Q: What chemical problem does this site pose?

A: The target, a bacterial methyltransferase type 11 domain-containing protein, presents strands that mix oily side chains with lysines and glutamates. A nanobody must cover the oily ones while leaving the charges access to water or polar partners. The structures and binding changes here all come from computation, not from laboratory measurement.

Q: These are the sequences, numbered sequentially along each chain rather than by an antibody scheme.

Target: MKILDVGCGAAKKEGATGIDVSSYPCVDIVYDLNKYPWPIPDSSFDIALCKDVVEHLDNVIGMMEELHRVLKSGGKIIIYTPHFSNPNSFRDPTHKHHFSYGTFDYFTGDISYPVYSKKKFKMLKKEFIFIKPYALGKWLAKLSTVRYEKYYCHRSPPHGLYFEIEVIK

Starting nanobody: QVQLAESGGGLVQPGGSLRLSCSASGGIDDFLLMGWYRQAPGKQRELVASIFLSGTPPTNYADSVKGRFTISRDNVEKRVYLEMNNLKPEDTAVYYCNALRGFDFYWGQGTQVTVSS

Predicted structure:
């Protein structure tokens, strides 16, 4: 099982291969993630960990297509990113993108609009992440994710969004 | 808070079989990946087998166990099994269940497997 820690920073996951622009000791591949191709062979990893990275990159489509290239068929992309209703989405001045529950549906074809990439993906899991176990938003999202995000997310924002996405080749 | 529990270890003669079982507090449905690692005395921990629990379920095996070991999921009992056949003395190790949920890896306490005459 080969695991890529994308934008690993100073705290790479144990047993993973780390890629980051910064040259911390744990980083195995020092590289600018905004430049393609990454110095990684095609179909060489089983899992890509993308915690707090997609919001910093120049091109979300470019990152998704590069992850498709470096992952094996059936490989998994795990994404965590702030929700647009949480102030943390806007607090870091290096954040270039703000995400909704449905943002990655444009890659998986789970939406009626055209997908933005010829690369095929499958959505396995989408979740609003709440830190507080009794948050009103958590209950509202269980009743209806569409209505929660449309009408209520600013009153009880999630901490972030969590996605598990499969690469199809 | 997540706790993995292994069972099924023991002493067996060469050529024998064992089945390891792993369960998790709160069930296994939220894990993306589960698997087995082993560590023999004086050696590094190594992957034995792994299975994705979501999406396409590719399995992965160490070369030393291919054709002898089988990893599987039981959706009814909410467990992951490692069926170990044709066991060899080289398979003697502590076997650890491992799981990925979100961005965090979880480890069991380990179960001893001993293959000797």
């Amino acid at each position: 099982m080969k695991i890529l820690d994308v934008g690993c920073g100073a705290a790479k996951k144990e047993g993973a291969t780390g890629i980051d622009v910064s040259s911390y000791p744990c980083v195995d591949i020092v590289y600018d993630l905004n430049k393609y191709p990454w110095p990684i062979p095609d179909s060489s990893f089983d899992i890509a960990l993308c915690k707090d990275v997609v919001e910093h990159l120049d091109n979300v489509i470019g990152m998704m297509e590069e992850l498709h290239r470096v992952l094996k068929s059936g490989g998994k992309i795990i994404i965590y990113t702030p929700h647009f209703s949480n102030p943390n989405s806007f607090r870091d001045p290096t954040h270039k993108h703000h995400f909704s529950y449905g943002t990655f549906d444009y890659f998986t074809g789970d939406i009626s609009y055209p997908v933005y990439s010829k690369k095929k993906f499958k959505m396995l899991k989408k979740e609003f992440i709440f830190i507080k176990p009794y948050a009103l938003g958590k209950w509202l999202a269980k009743l209806s994710t569409v209505r929660y995000e449309k009408y209520y997310c600013h009153r009880s924002p999630p901490h972030g969004l969590y996605f598990e996405i499969e690469v199809i080749k | 808070q997540v706790q993995l529990a292994e069972s099924g270890g023991g002493l067996v003669q060469p050529g024998g079989s064992l089945r390891l079982s792993c369960s998790a507090s709160g069930g296994i449905d939220d894990f993306l990946l589960m698997g087995w690692y082993r560590q023999a005395p004086g050696k590094q921990r190594e992957l034995v087998a792994s299975i994705f629990l979501s999406g396409t379920p590719p399995t992965n095996y160490a070369d030393s166990v291919k054709g002898r070991f089988t990893i599987s999921r039981d959706n009814v009992e909410k467990r992951v099994y490692l069926e170990m056949n044709n066991l060899k003395p080289e398979d003697t190790a502590v076997y650890y269940c491992n799981a990925l949920r979100g961005f965090d890896f979880y480890w069991g306490q380990g179960t001893q497997v001993t293959v000797s005459s």

The first step puts serine in place of the binder's Pro57, in CDR2. How does it fare?

A: It comes out ahead in the prediction and is carried forward. Neither residue makes a steady contact with the target, so contacts don't explain the gain. Removing proline's rigid ring may let the loop settle differently.

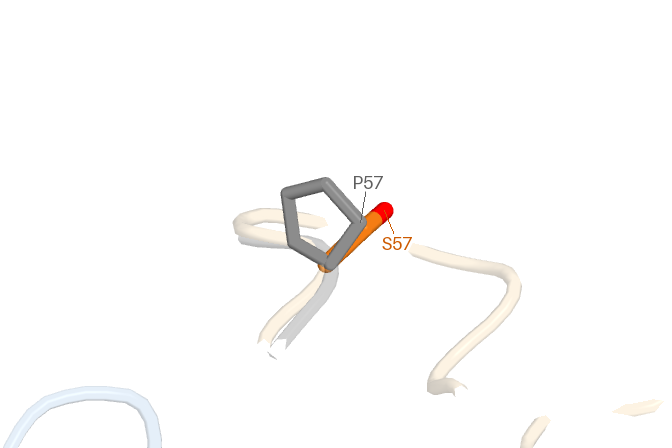
Serine in place of Pro57, with the old side chain gray, the new one orange and no target residue (blue in the close-ups) near enough to draw. The close-ups each come from a single predicted structure, whose polar contacts are dashed; a bond that most other predictions lack is treated as absent in the text.

Q: What about aspartate in place of Ser50, in CDR2?

A: The calculation rates it level with the best design so far, so serine stays. Serine only grazes the target's Met1, whereas aspartate rests against it and hydrogen-bonds to its backbone. The binder's Asn60 also reaches Met1, and its Asp30 forms a salt bridge with target Lys125. However, binder Leu47 leaves Met1 and binder Leu32 leaves target Glu164, so the changes may cancel.

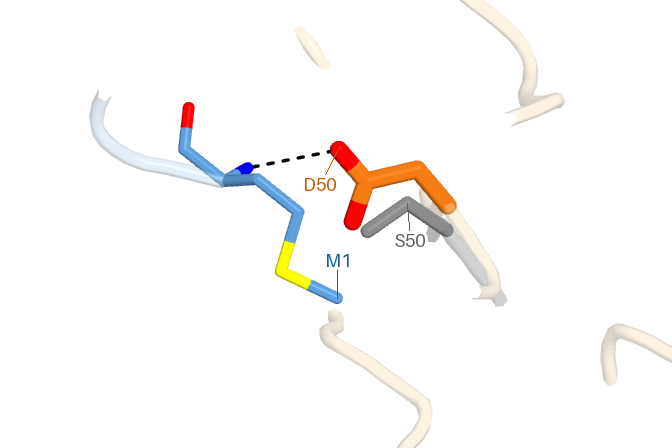
Aspartate in place of Ser50, beside target Met1.

Q: And valine in place of Phe103, in CDR3?

A: That is a large predicted loss. The phenylalanine lies against the target's Leu49, Cys50, Lys51, Ile78, Ile79, Tyr80 and Tyr162, and its backbone hydrogen-bonds to target Lys13. With valine, no reliable binding arrangement emerges. Though oily, it is probably too short to fill the ring's space.

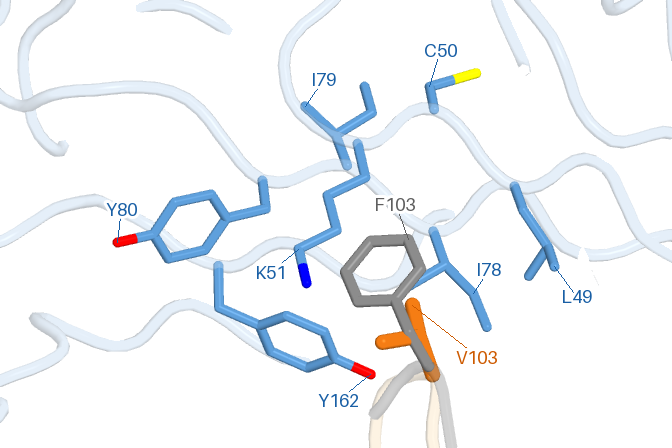
Valine in place of Phe103, overlaid on the earlier pose with target Leu49, Ile78, Tyr80 and Tyr162.

Q: How does valine do in place of Pro58, in CDR2?

A: It underperforms in silico. Proline skims the target's Gly74 and Lys76, and valine skims its Ser73 and Gly74. Such faint contacts offer no clear explanation.

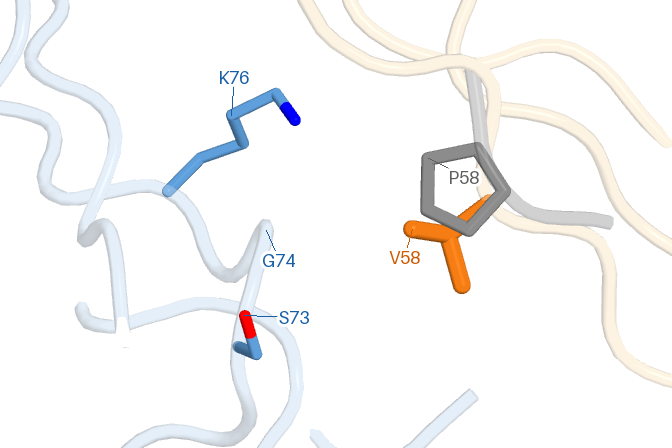
Valine in place of Pro58, near target Ser73, Gly74 and Lys76.

Q: What happens with tyrosine in place of Ser54, in CDR2?

A: The calculation strongly disfavors it. Serine lightly touches the target's Lys76, Leu124 and Glu164, while the tyrosine variant cannot be placed with confidence. A bulky ring may not fit here.

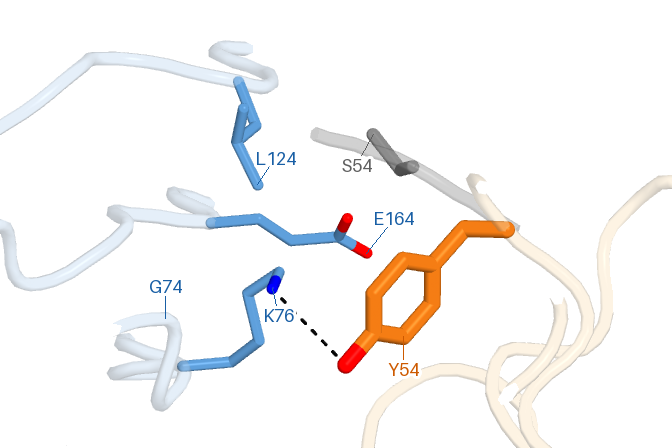
Tyrosine in place of Ser54, with target Gly74, Lys76, Leu124 and Glu164.

Q: And asparagine in place of Thr56, in the same loop?

A: It is inferior by the score. Threonine hydrogen-bonds through its backbone to the target's Lys76 and Glu166, and through its side chain to Glu166. Asparagine keeps the links to Glu166 but loses Lys76, and binder Leu32 slips off target Glu164. Threonine's branched shape may hold the backbone in better alignment.

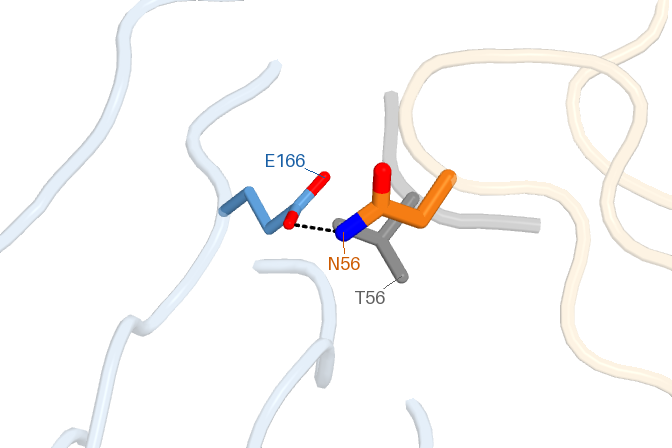
Asparagine in place of Thr56, beside target Glu166.

Q: What does threonine do in place of Ser54?

A: This swap comes out behind in the prediction. Threonine brushes the same target residues as serine. Binder Thr56 gains packing against target Glu166, while binder Leu32 loses its contact with target Glu164. Even an extra methyl group may nudge the loops.

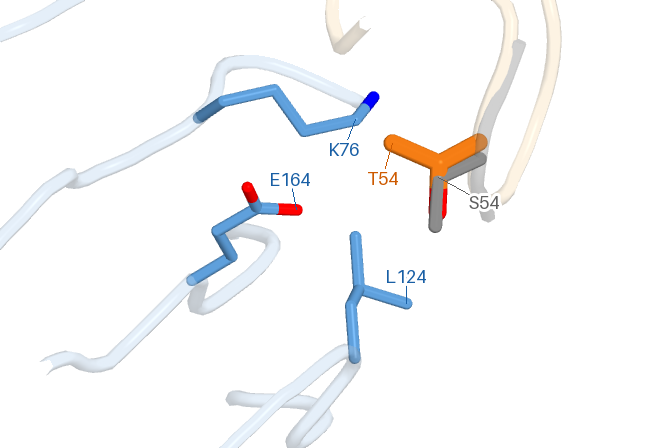
Threonine in place of Ser54, near target Lys76, Leu124 and Glu164.

Q: How about proline in place of Leu100, in CDR3?

A: It falls far behind in the prediction, leaving no trustworthy model of the complex. Leucine only grazes the target's Ile47 and Ile78, so lost contact seems an insufficient reason. Proline restricts the backbone and lacks an amide hydrogen, which could distort the loop carrying the binder's Phe103.

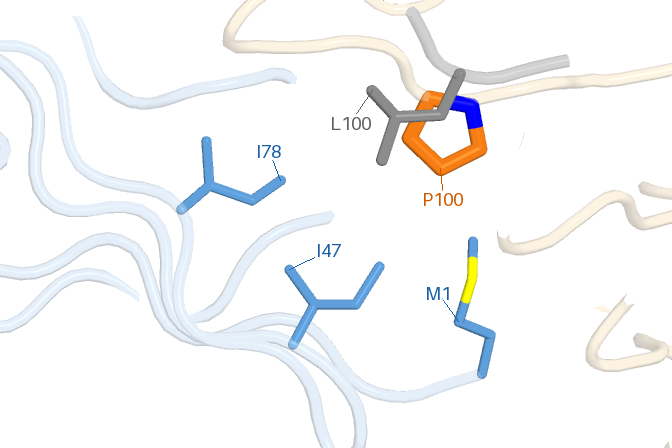
Proline in place of Leu100, with target Met1, Ile47 and Ile78.

Q: And leucine in place of Ser54?

A: The result is a predicted loss. Leucine adds target Lys125 to serine's light contacts, and binder Thr56 settles against target Glu166. Yet leucine itself finds no firm packing, so its bulk apparently brings little in these mostly charged surroundings.

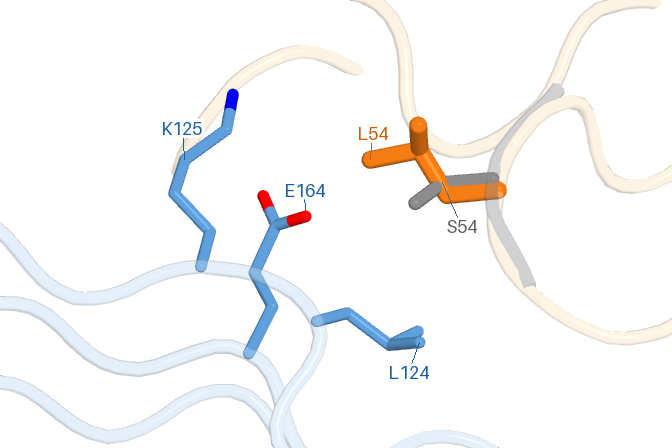
Leucine in place of Ser54, near target Leu124, Lys125 and Glu164.

Q: What comes of threonine in place of Phe103?

A: It underperforms badly in silico. The ring's broad contact with the target strands gives way to an uncertain placement of the whole nanobody. Oily valine and polar threonine both fare poorly, suggesting that the ring's size and shape matter.

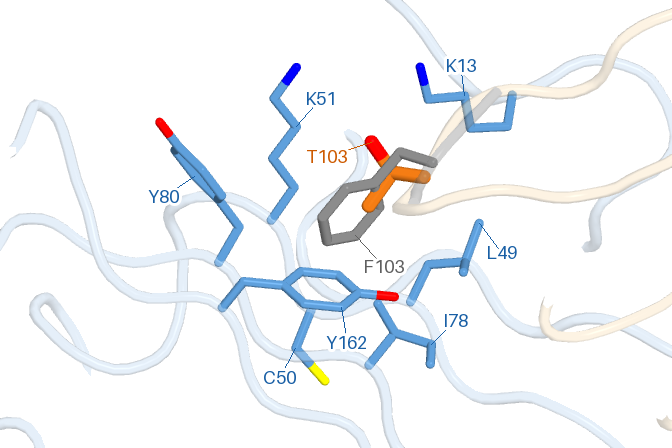
Threonine in place of Phe103, with target Lys13, Leu49, Ile78, Tyr80 and Tyr162.

Q: What about alanine in place of Gly55, in CDR2?

A: By the score, it is far inferior. Glycine sits lightly against the target's Leu124 and Glu166, and alanine yields no dependable complex. Glycine can adopt backbone angles that strain other residues, and this loop may need them.

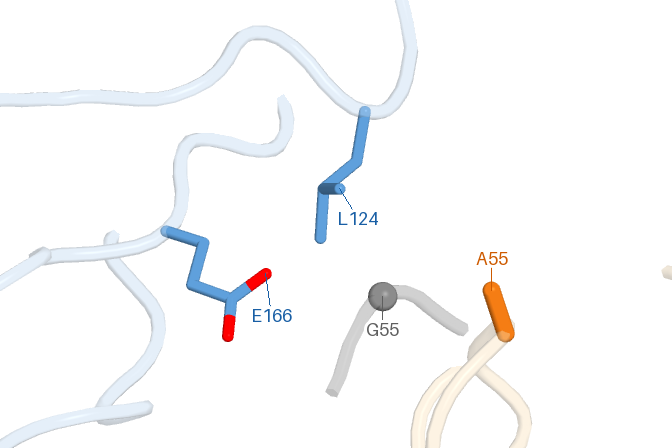
Alanine in place of Gly55, overlaid on the earlier pose with target Leu124 and Glu166.

Q: And glycine in place of Ser54?

A: The prediction is essentially unchanged, and serine stays. Glycine still brushes the target's Lys76 and Leu124, though no longer Glu164. Serine's hydroxyl seems dispensable, with smallness mattering more.

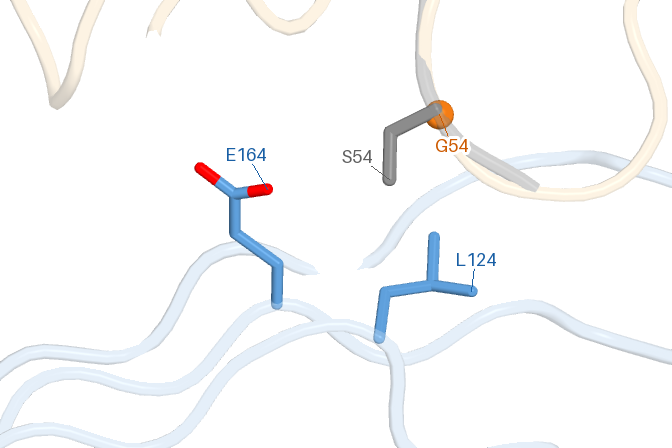
Glycine in place of Ser54, near target Leu124 and Glu164.

Q: How does lysine fare in place of Leu32, in CDR1?

A: It is heavily disfavored by the calculation. Leucine nestles against the target's Lys76, Ile78 and Glu164, whereas the lysine variant has no convincing position on the target. Despite the nearby glutamate, a positive charge is probably costly beside an oily isoleucine and another lysine.

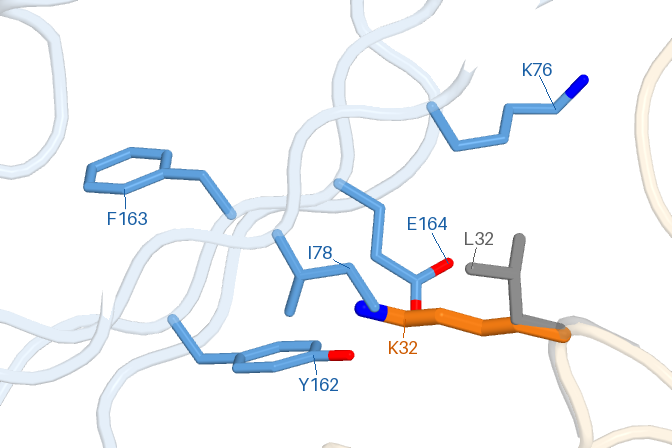
Lysine in place of Leu32, overlaid on the earlier pose with target Lys76, Ile78, Tyr162 and Glu164.

Q: What about threonine in place of Pro58?

A: It is a predicted gain and joins Ser57 in the best design so far. Proline's faint contacts with target Gly74 and Lys76 vanish and nothing steady replaces them, so contacts don't account for it. Since similarly shaped valine does worse than proline, threonine's hydroxyl may suit this position.

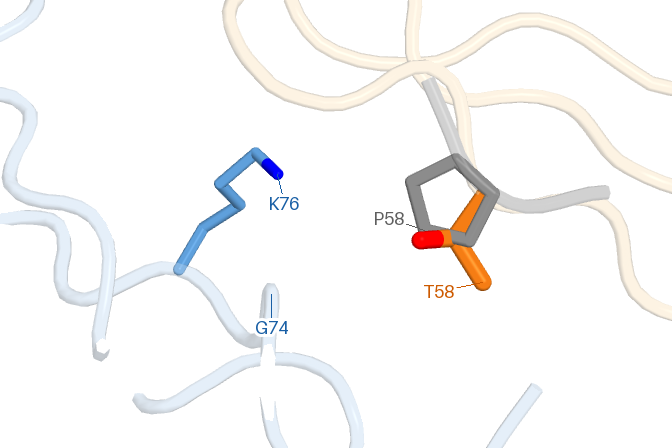
Threonine in place of Pro58, near target Gly74 and Lys76.

Q: With Thr58 present, how does threonine do in place of Ser54?

A: It again underperforms in silico. Both residues skim the target's Lys76, Leu124, Glu164 and Glu166, and binder Leu32 once more loses Glu164. The position still seems to prefer a smaller residue.

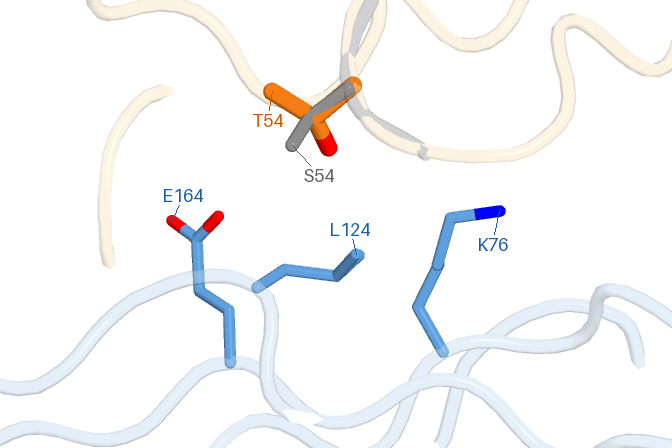
Threonine in place of Ser54, beside target Lys76, Leu124 and Glu164.

Q: And aspartate in place of Ser50 on this background?

A: Now it is superior by the score and is kept. As before, serine's slight touch on target Met1 becomes packing and a hydrogen bond to Met1's backbone, while binder Leu47 and Leu32 give up target Met1 and Glu164, respectively. This time binder Thr58 also leans on Met1, and the backbone of binder Ser54 hydrogen-bonds to target Lys76. The designs receiving this swap differ only at position 58, so threonine there appears to let aspartate pay off.

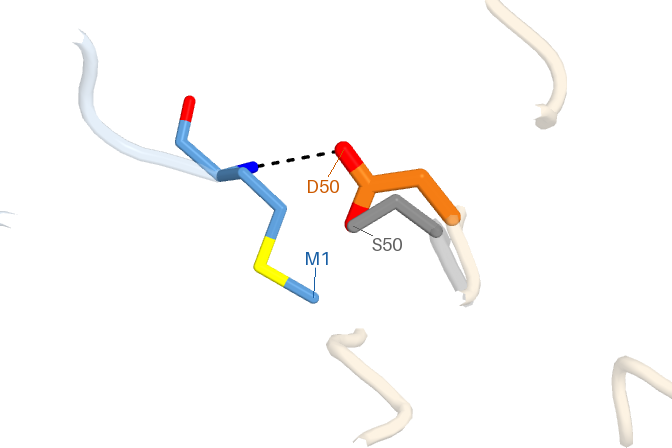
Aspartate in place of Ser50, next to target Met1.

Q: With Asp50 present, what does alanine do in place of Gly55?

A: It comes out far behind in the prediction. Glycine grazes the target's Lys76, Leu124 and Glu166, while alanine makes no steady contact. The backbone hydrogen bonds from binder Ser54 and Thr56 to Lys76 disappear, as does the one from Thr56 to Glu166. That fits a change in loop shape.

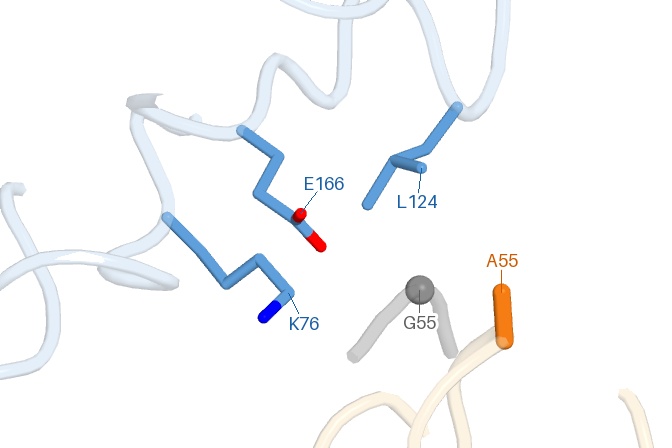
Alanine in place of Gly55, with target Lys76, Leu124 and Glu166.

Q: And arginine in place of Gly55?

A: This brings a large predicted loss. The same backbone hydrogen bonds go, and arginine's positive charge lands near the target's Lys122. New packing of binder Leu32 against target Ile47 does not compensate. Repulsion may contribute, but uncharged alanine also fares poorly, so losing glycine is the likelier cause.

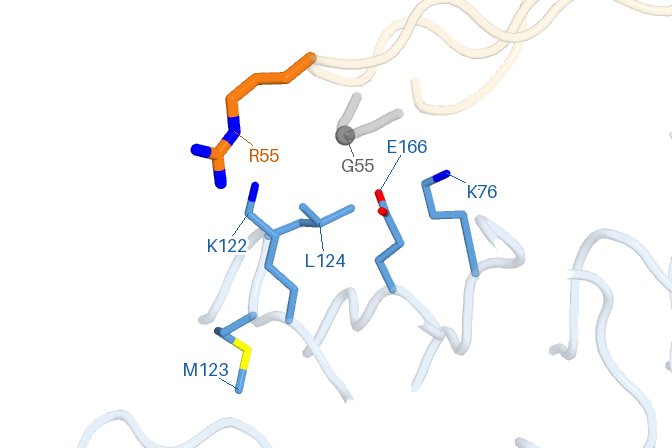
Arginine in place of Gly55, with target Lys76, Lys122, Leu124 and Glu166.

Q: Which design is best overall?

A: The one carrying Asp50, Ser57 and Thr58, which far outperforms the start in silico and has a confidently modelled interface.

Final nanobody: QVQLAESGGGLVQPGGSLRLSCSASGGIDDFLLMGWYRQAPGKQRELVADIFLSGTSTTNYADSVKGRFTISRDNVEKRVYLEMNNLKPEDTAVYYCNALRGFDFYWGQGTQVTVSS

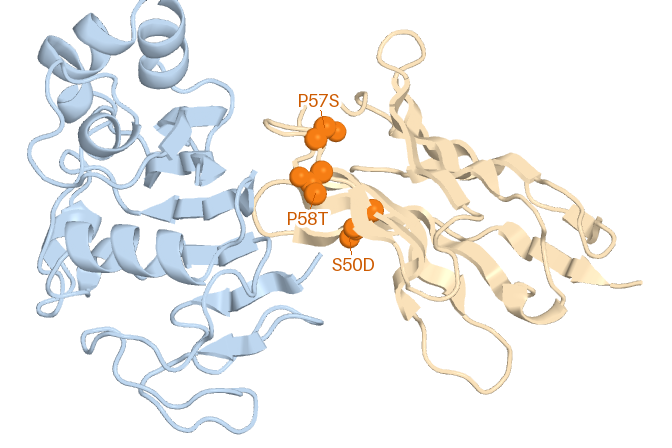
The whole final complex, with the target pale blue, the binder pale orange and the side chains that differ from the start as orange spheres.

Q: What does this target want from a binder?

A: The predictions favor a large aromatic side chain at binder position 103, against the target strands around Leu49, Ile78, Tyr80 and Tyr162, and an oily leucine at 32, against target Lys76 and Ile78. In CDR2, they favor a small residue at 54, glycine at 55 and threonine at 56, presenting the backbone to target Lys76 and Glu166. Serine is preferred to proline at 57, and aspartate at 50 is favored alongside threonine at 58, both meeting target Met1.

The binder's Leu33, Phe52 and Asn60 also cover target Met1, its Phe105 rests on target Ile3 and Lys13, and its Asp104 forms a salt bridge with Lys13, though no swap tests these positions.

The predictions argue against shrinking the binder's Phe103, putting lysine at 32, enlarging Ser54, replacing Gly55, or using asparagine at 56, valine at 58 or proline at 100.